# Antibody swaps against a molybdopterin synthase sulfur carrier subunit

Our target was the molybdopterin synthase sulfur carrier subunit from a hydrothermal vent metagenome.

Target sequence: MAIKILFFGILSSKTGTKETTAEVSGAATPLSDIIKELKERFPELPDGPFIYAVNEEQVATSHNIKDGDEIAIMPPFAGG

Starting antibody Fv, numbered sequentially along each chain: VH: QVQLQQWGAGLLKPSETLSLTCAVYGGSGKFFWLSWIRQPPGKGLEWIGEIDAIGAPKYNPSLKSRVTISVDTSKNQFSLKLSSVTAADTAVYYCARRTIEGGGQRRVNWGQGTLVTVSS VL: DVVMTQSPLSLPVTPGEPASISCRSSQSPLNSNGNTYRDWYLQKPGQSPQLLIYLVSNRASGVPDRFSGSGSGTDFTLKISRVEAEDVGVYYCMQELGNLTTFGQGTKVEIK

Every structure and binding outcome here was computed rather than measured.

## Mutant 1

With heavy W33→Y and light E96→N, the predicted grip was far looser than before. Heavy W33 had rested against target F8 and K18, while light E96 formed a salt bridge with that lysine. The mutant had no reliable pose, but shrinking the ring and removing the charge plausibly left target K18 poorly supported.

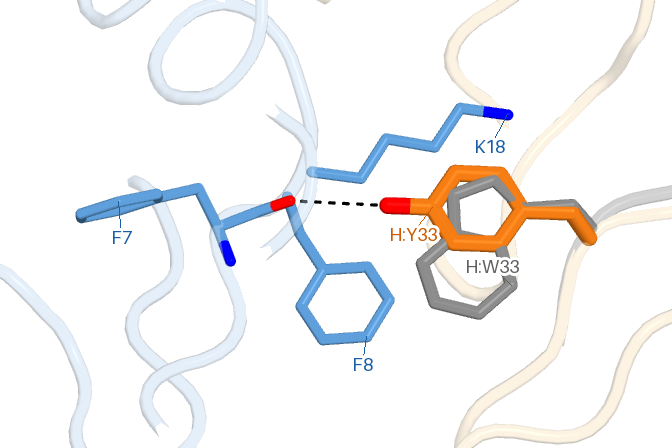
Heavy W33→Y near target F8 and K18, with the old side chain gray, the new one orange and target residues blue. These views use one predicted model apiece and draw its polar contacts as dashes; the text follows the consensus of the predictions, so the two can differ.

## Mutant 2

Here's what heavy D52→L and I54→T did: they sharply lowered predicted affinity. In CDR-H2, D52 had hydrogen-bonded to the backbone of target G9, and I54 had covered target F8, G9, M74 and P75. Leucine's side chain cannot make that bond, and threonine offers less nonpolar surface. With no trustworthy pose, either remained a suspect.

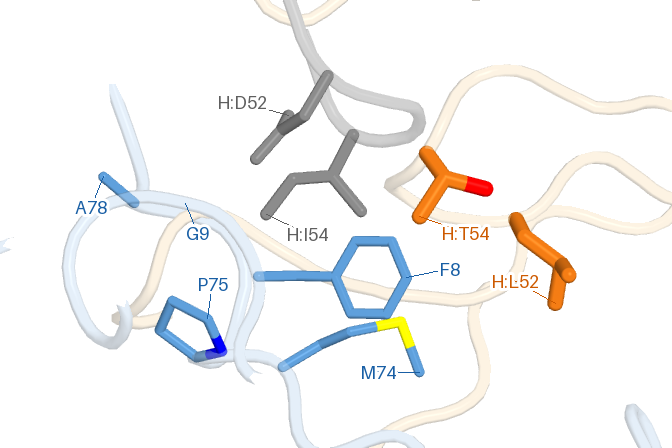
Heavy D52→L and I54→T beside target F8, G9, M74 and P75.

## Mutant 3

When heavy D52→T and G104→E came in, modelled affinity fell steeply. Heavy G104 had only grazed target K4, and the new pose was too uncertain to read. Having seen two replacements of heavy D52, we could suspect that its bond to target G9 mattered, though neither came alone.

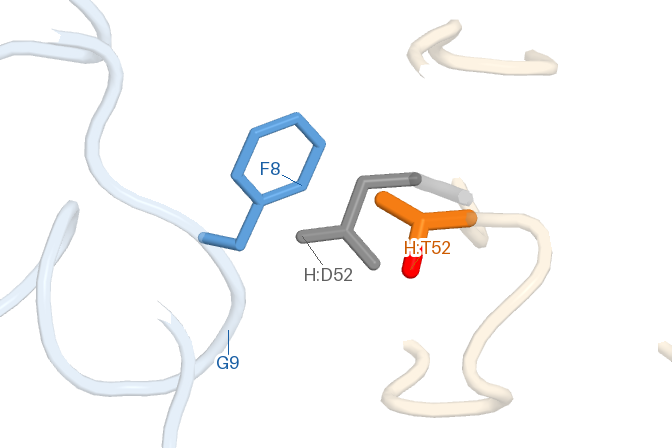
Heavy D52→T beside target F8 and G9.

## Mutant 4

Carrying heavy F32→L, A56→F and G104→R, this mutant was predicted to bind about as tightly as the incumbent, our best design so far. Heavy F56 reached target I10 as well as G9, while heavy L32 and R104 only brushed the target. These positions seemed to have room to spare, but we kept the starting design.

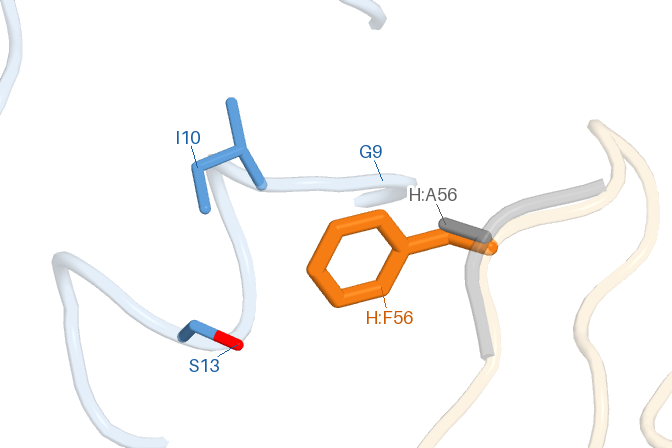
Heavy A56→F near target G9, I10 and S13.

## Mutant 5

The takeaway for heavy K30→H, heavy W33→D and light N33→Q was that predicted binding deteriorated. Heavy K30 had contacted target E56, and light N33 had hydrogen-bonded to target T20 and R41. No dependable pose emerged. Aspartate seemed a poor substitute for heavy W33's broad ring against target F8, but the swaps could not be separated.

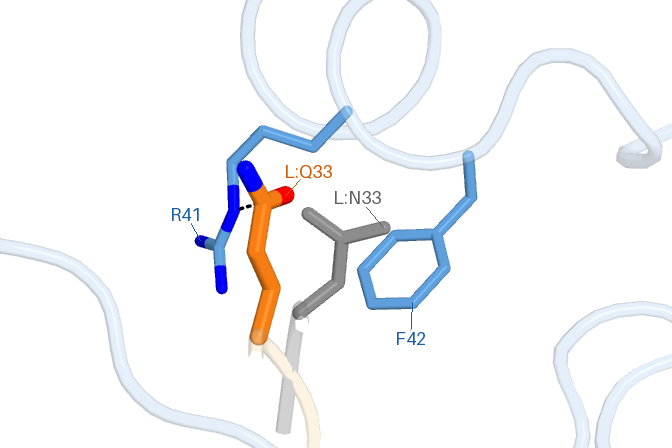
Light N33→Q beside target R41 and F42.

## Mutant 6

With heavy E101→R, heavy G103→L and light S32→R, the design behaved as an improved binder in the model. None of the old residues had held a steady contact. Now heavy L103, in CDR-H3, lay along the target strand at A2, I3 and K4. Light R32, in CDR-L1, leaned on target F42 and paired with E44, while heavy R101 just skimmed target E70.

Nearby, heavy I100 picked up target E19, and heavy F31 traded target L6 for A53. The wider footprint probably helped, and all three swaps went into the new incumbent.

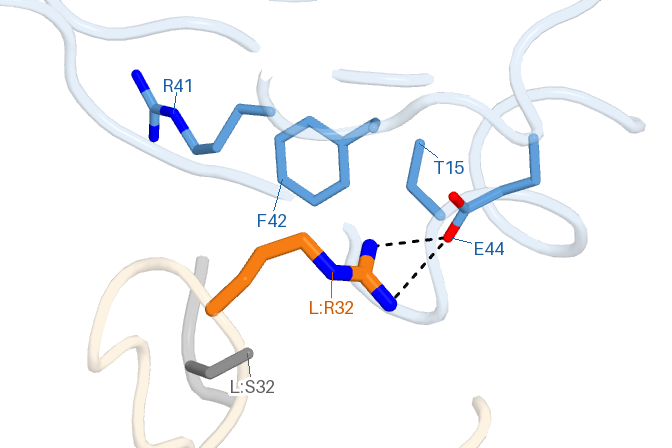
Light S32→R near target R41, F42 and E44.

## Mutant 7

After light R32→L, Y37→Q and G98→V, the computed grip was looser. Light L32 lost both of arginine's contacts, and light Q37 gave up tyrosine's packing and hydrogen bonds to the backbone at target K18 and E19. Light V98 gained contact with target S12, G16 and T17, apparently too little to compensate.

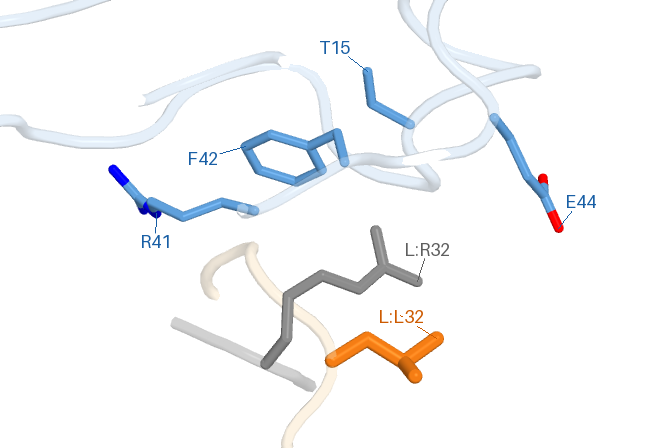
Light R32→L near target F42 and E44.

## Mutant 8

Heavy I54→L and R106→W greatly lowered predicted affinity. Heavy L54 kept target F8, M74 and P75 but lost G9. Leucine is isoleucine's size but branches farther from the backbone, so shape may have mattered. Heavy W106 still touched target E19, but without arginine's salt bridge.

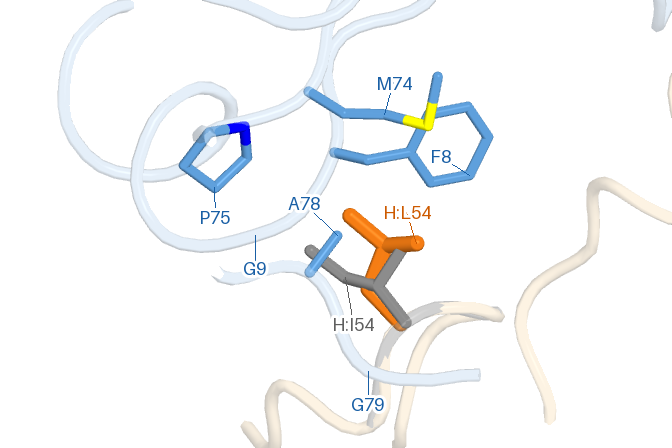
Heavy I54→L among target F8, G9, M74 and P75.

## Mutant 9

Where heavy F31→V and I54→H were made, expected affinity plunged. Heavy F31, in CDR-H1, had covered target F8, A53, E56, A72 and M74, adjoining the patch under heavy I54. No convincing pose remained, but a smaller residue and a more polar one plausibly suited this largely nonpolar surface badly.

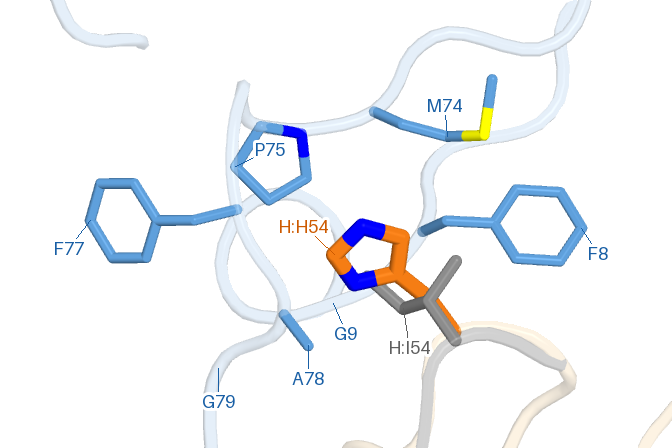
Heavy I54→H near target F8, G9, M74 and P75.

## Mutant 10

The mutant with heavy F31→W and light R32→T was predicted to bind more tightly than the incumbent. Heavy W31 retained target F8, E56, A72 and M74, and reached L6 in place of A53. Light T32 made no lasting contact, though neighboring light N33 gained packing with target F42.

So the salt bridge to target E44 was dispensable here, and the larger ring was the likelier, though unproven, source of the gain. This became the incumbent.

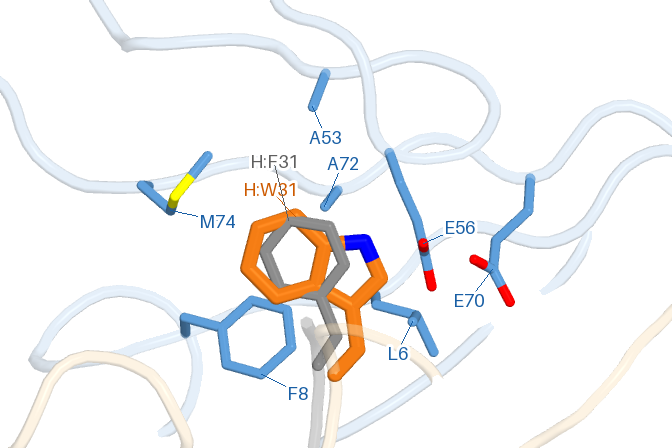
Heavy F31→W against target L6, F8, E56, A72 and M74.

## Mutant 11

For heavy W31→F and I54→L, computed binding deteriorated badly. Heavy F31 let go of target L6 and returned to A53, while heavy L54 lost target G9 and P75. Heavy A53 also came away from target F8. Both swaps were conservative, yet together they seemed to loosen the fit around that ring.

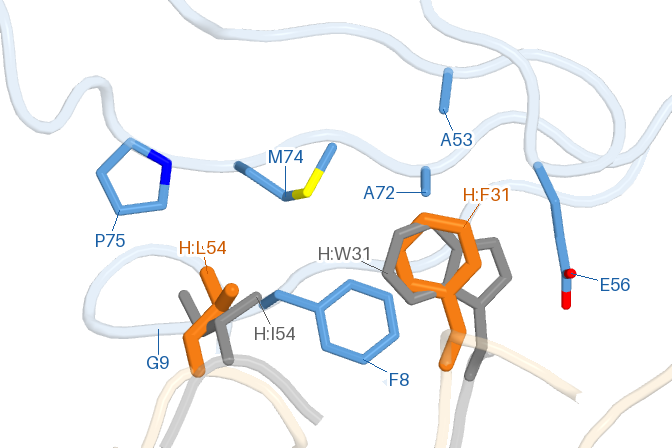
Heavy W31→F and I54→L around target F8, G9, M74 and P75.

## Mutant 12

With heavy I54→F and light E96→H, we had a severely compromised binder in the prediction. The pose shifted, and heavy F54 touched target A78 instead of P75. Light H96 made only glancing contact with target K18, and the salt bridge was gone. Either the added bulk or the lost charge could have moved the antibody.

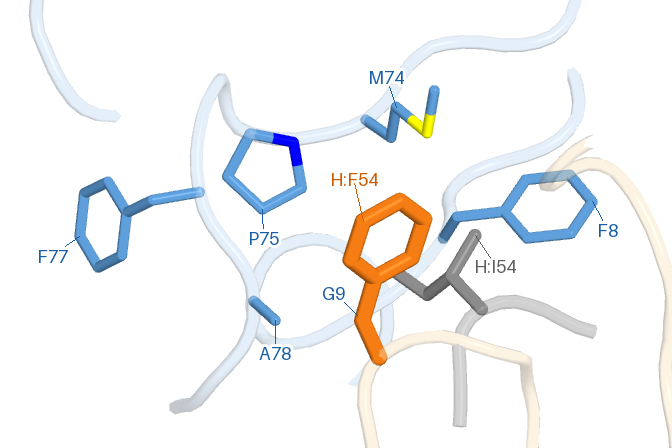
Heavy I54→F near target F8, M74, P75 and A78.

## Mutant 13

Heavy W31→F with L103→G left the predicted grip much looser. Heavy F31 again missed target L6, and heavy G103 had no side chain to lay along target A2, I3 and K4. That fitted the idea that covering this strand helped, although the leucine was never tested alone.

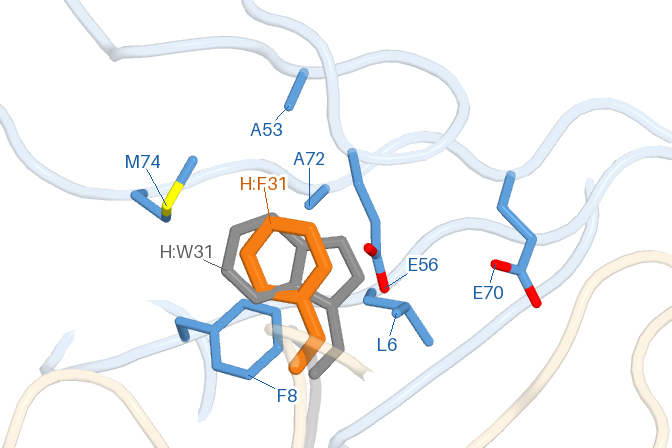
Heavy W31→F near target L6, F8 and M74.

## Mutant 14

Together, heavy W31→F, heavy G102→T and light T32→R lowered modelled affinity. Light R32 recovered target F42 and E44. Heavy T102 formed hydrogen bonds to the backbone of target K4 and D69, where glycine had made only faint contact. But heavy L103 lost target A2 and K4, and heavy F31 lost target L6 and M74. The new polar contacts apparently did not repay the lost packing.

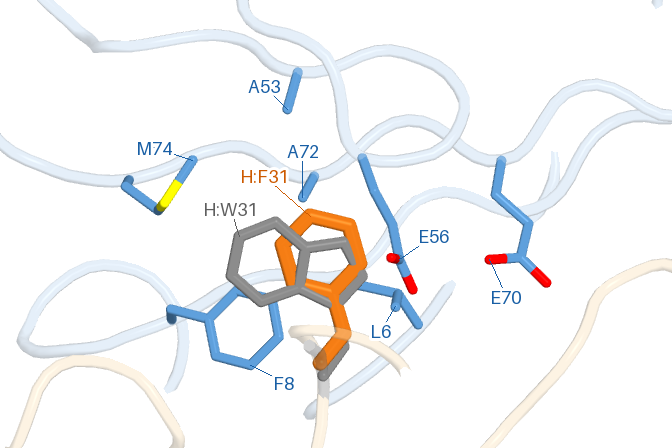
Heavy W31→F near target L6, A53 and M74.

## Mutant 15

With heavy W31→F, I54→L and G102→T, predicted affinity dropped steeply. As in mutant 11, heavy F31 lost target L6, and heavy L54 lost target G9 and P75. This time heavy T102 found no stable partner, so its earlier hydrogen bonds seemed to depend on context.

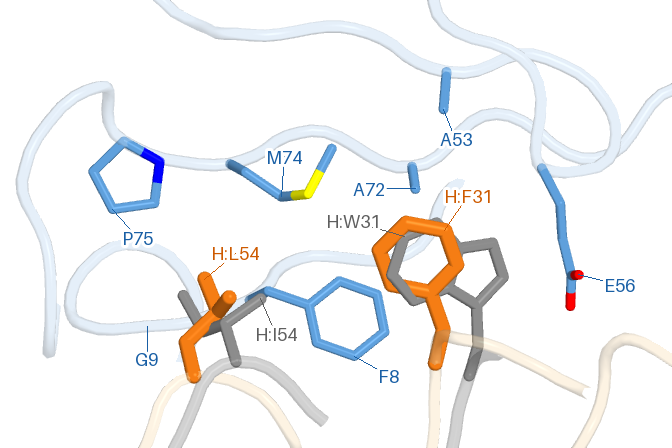
Heavy W31→F and I54→L around target F8, G9, M74 and P75.

## What this target wanted

The best design was mutant 10, carrying heavy F31→W, E101→R and G103→L, plus light S32→T. It was predicted to bind far better than the start, with moderate confidence in its interface.

Final sequence: VH: QVQLQQWGAGLLKPSETLSLTCAVYGGSGKWFWLSWIRQPPGKGLEWIGEIDAIGAPKYNPSLKSRVTISVDTSKNQFSLKLSSVTAADTAVYYCARRTIRGLGQRRVNWGQGTLVTVSS VL: DVVMTQSPLSLPVTPGEPASISCRSSQSPLNTNGNTYRDWYLQKPGQSPQLLIYLVSNRASGVPDRFSGSGSGTDFTLKISRVEAEDVGVYYCMQELGNLTTFGQGTKVEIK

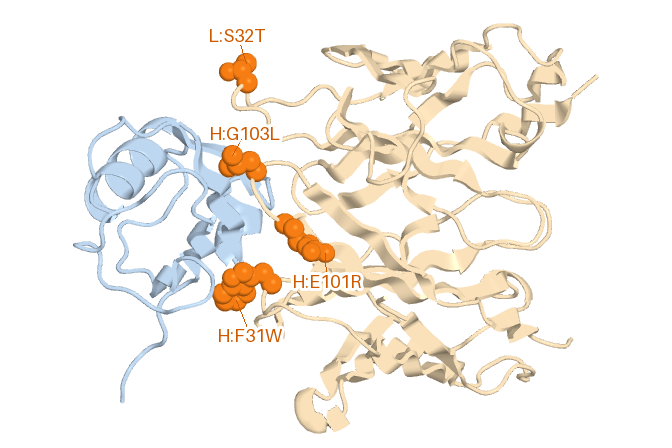
The final complex, with the target pale blue, the binder pale orange and side chains that differ from the start as orange spheres.

Since swaps always came in groups, our lessons about single positions were inferences. The predictions favored close nonpolar packing around target F8: tryptophan at heavy 31 reaching target L6, tryptophan at heavy 33, and isoleucine at heavy 54 spanning target G9 to P75. Leucine at heavy 103 extended the coverage to target A2, I3 and K4.

They also favored keeping the polar partners: heavy D52 for the backbone of target G9, heavy E50 and light E96 for target K18, and heavy R106 and light Y37 for target E19. Light 32 needed no contact of its own, and heavy 32, 56 and 104 tolerated one joint change.

What they disfavored was shrinking the aromatic residues, giving up the salt bridges to target K18 and E19, or replacing heavy I54, even with leucine. Extra contacts elsewhere did not make up for lost packing in the model.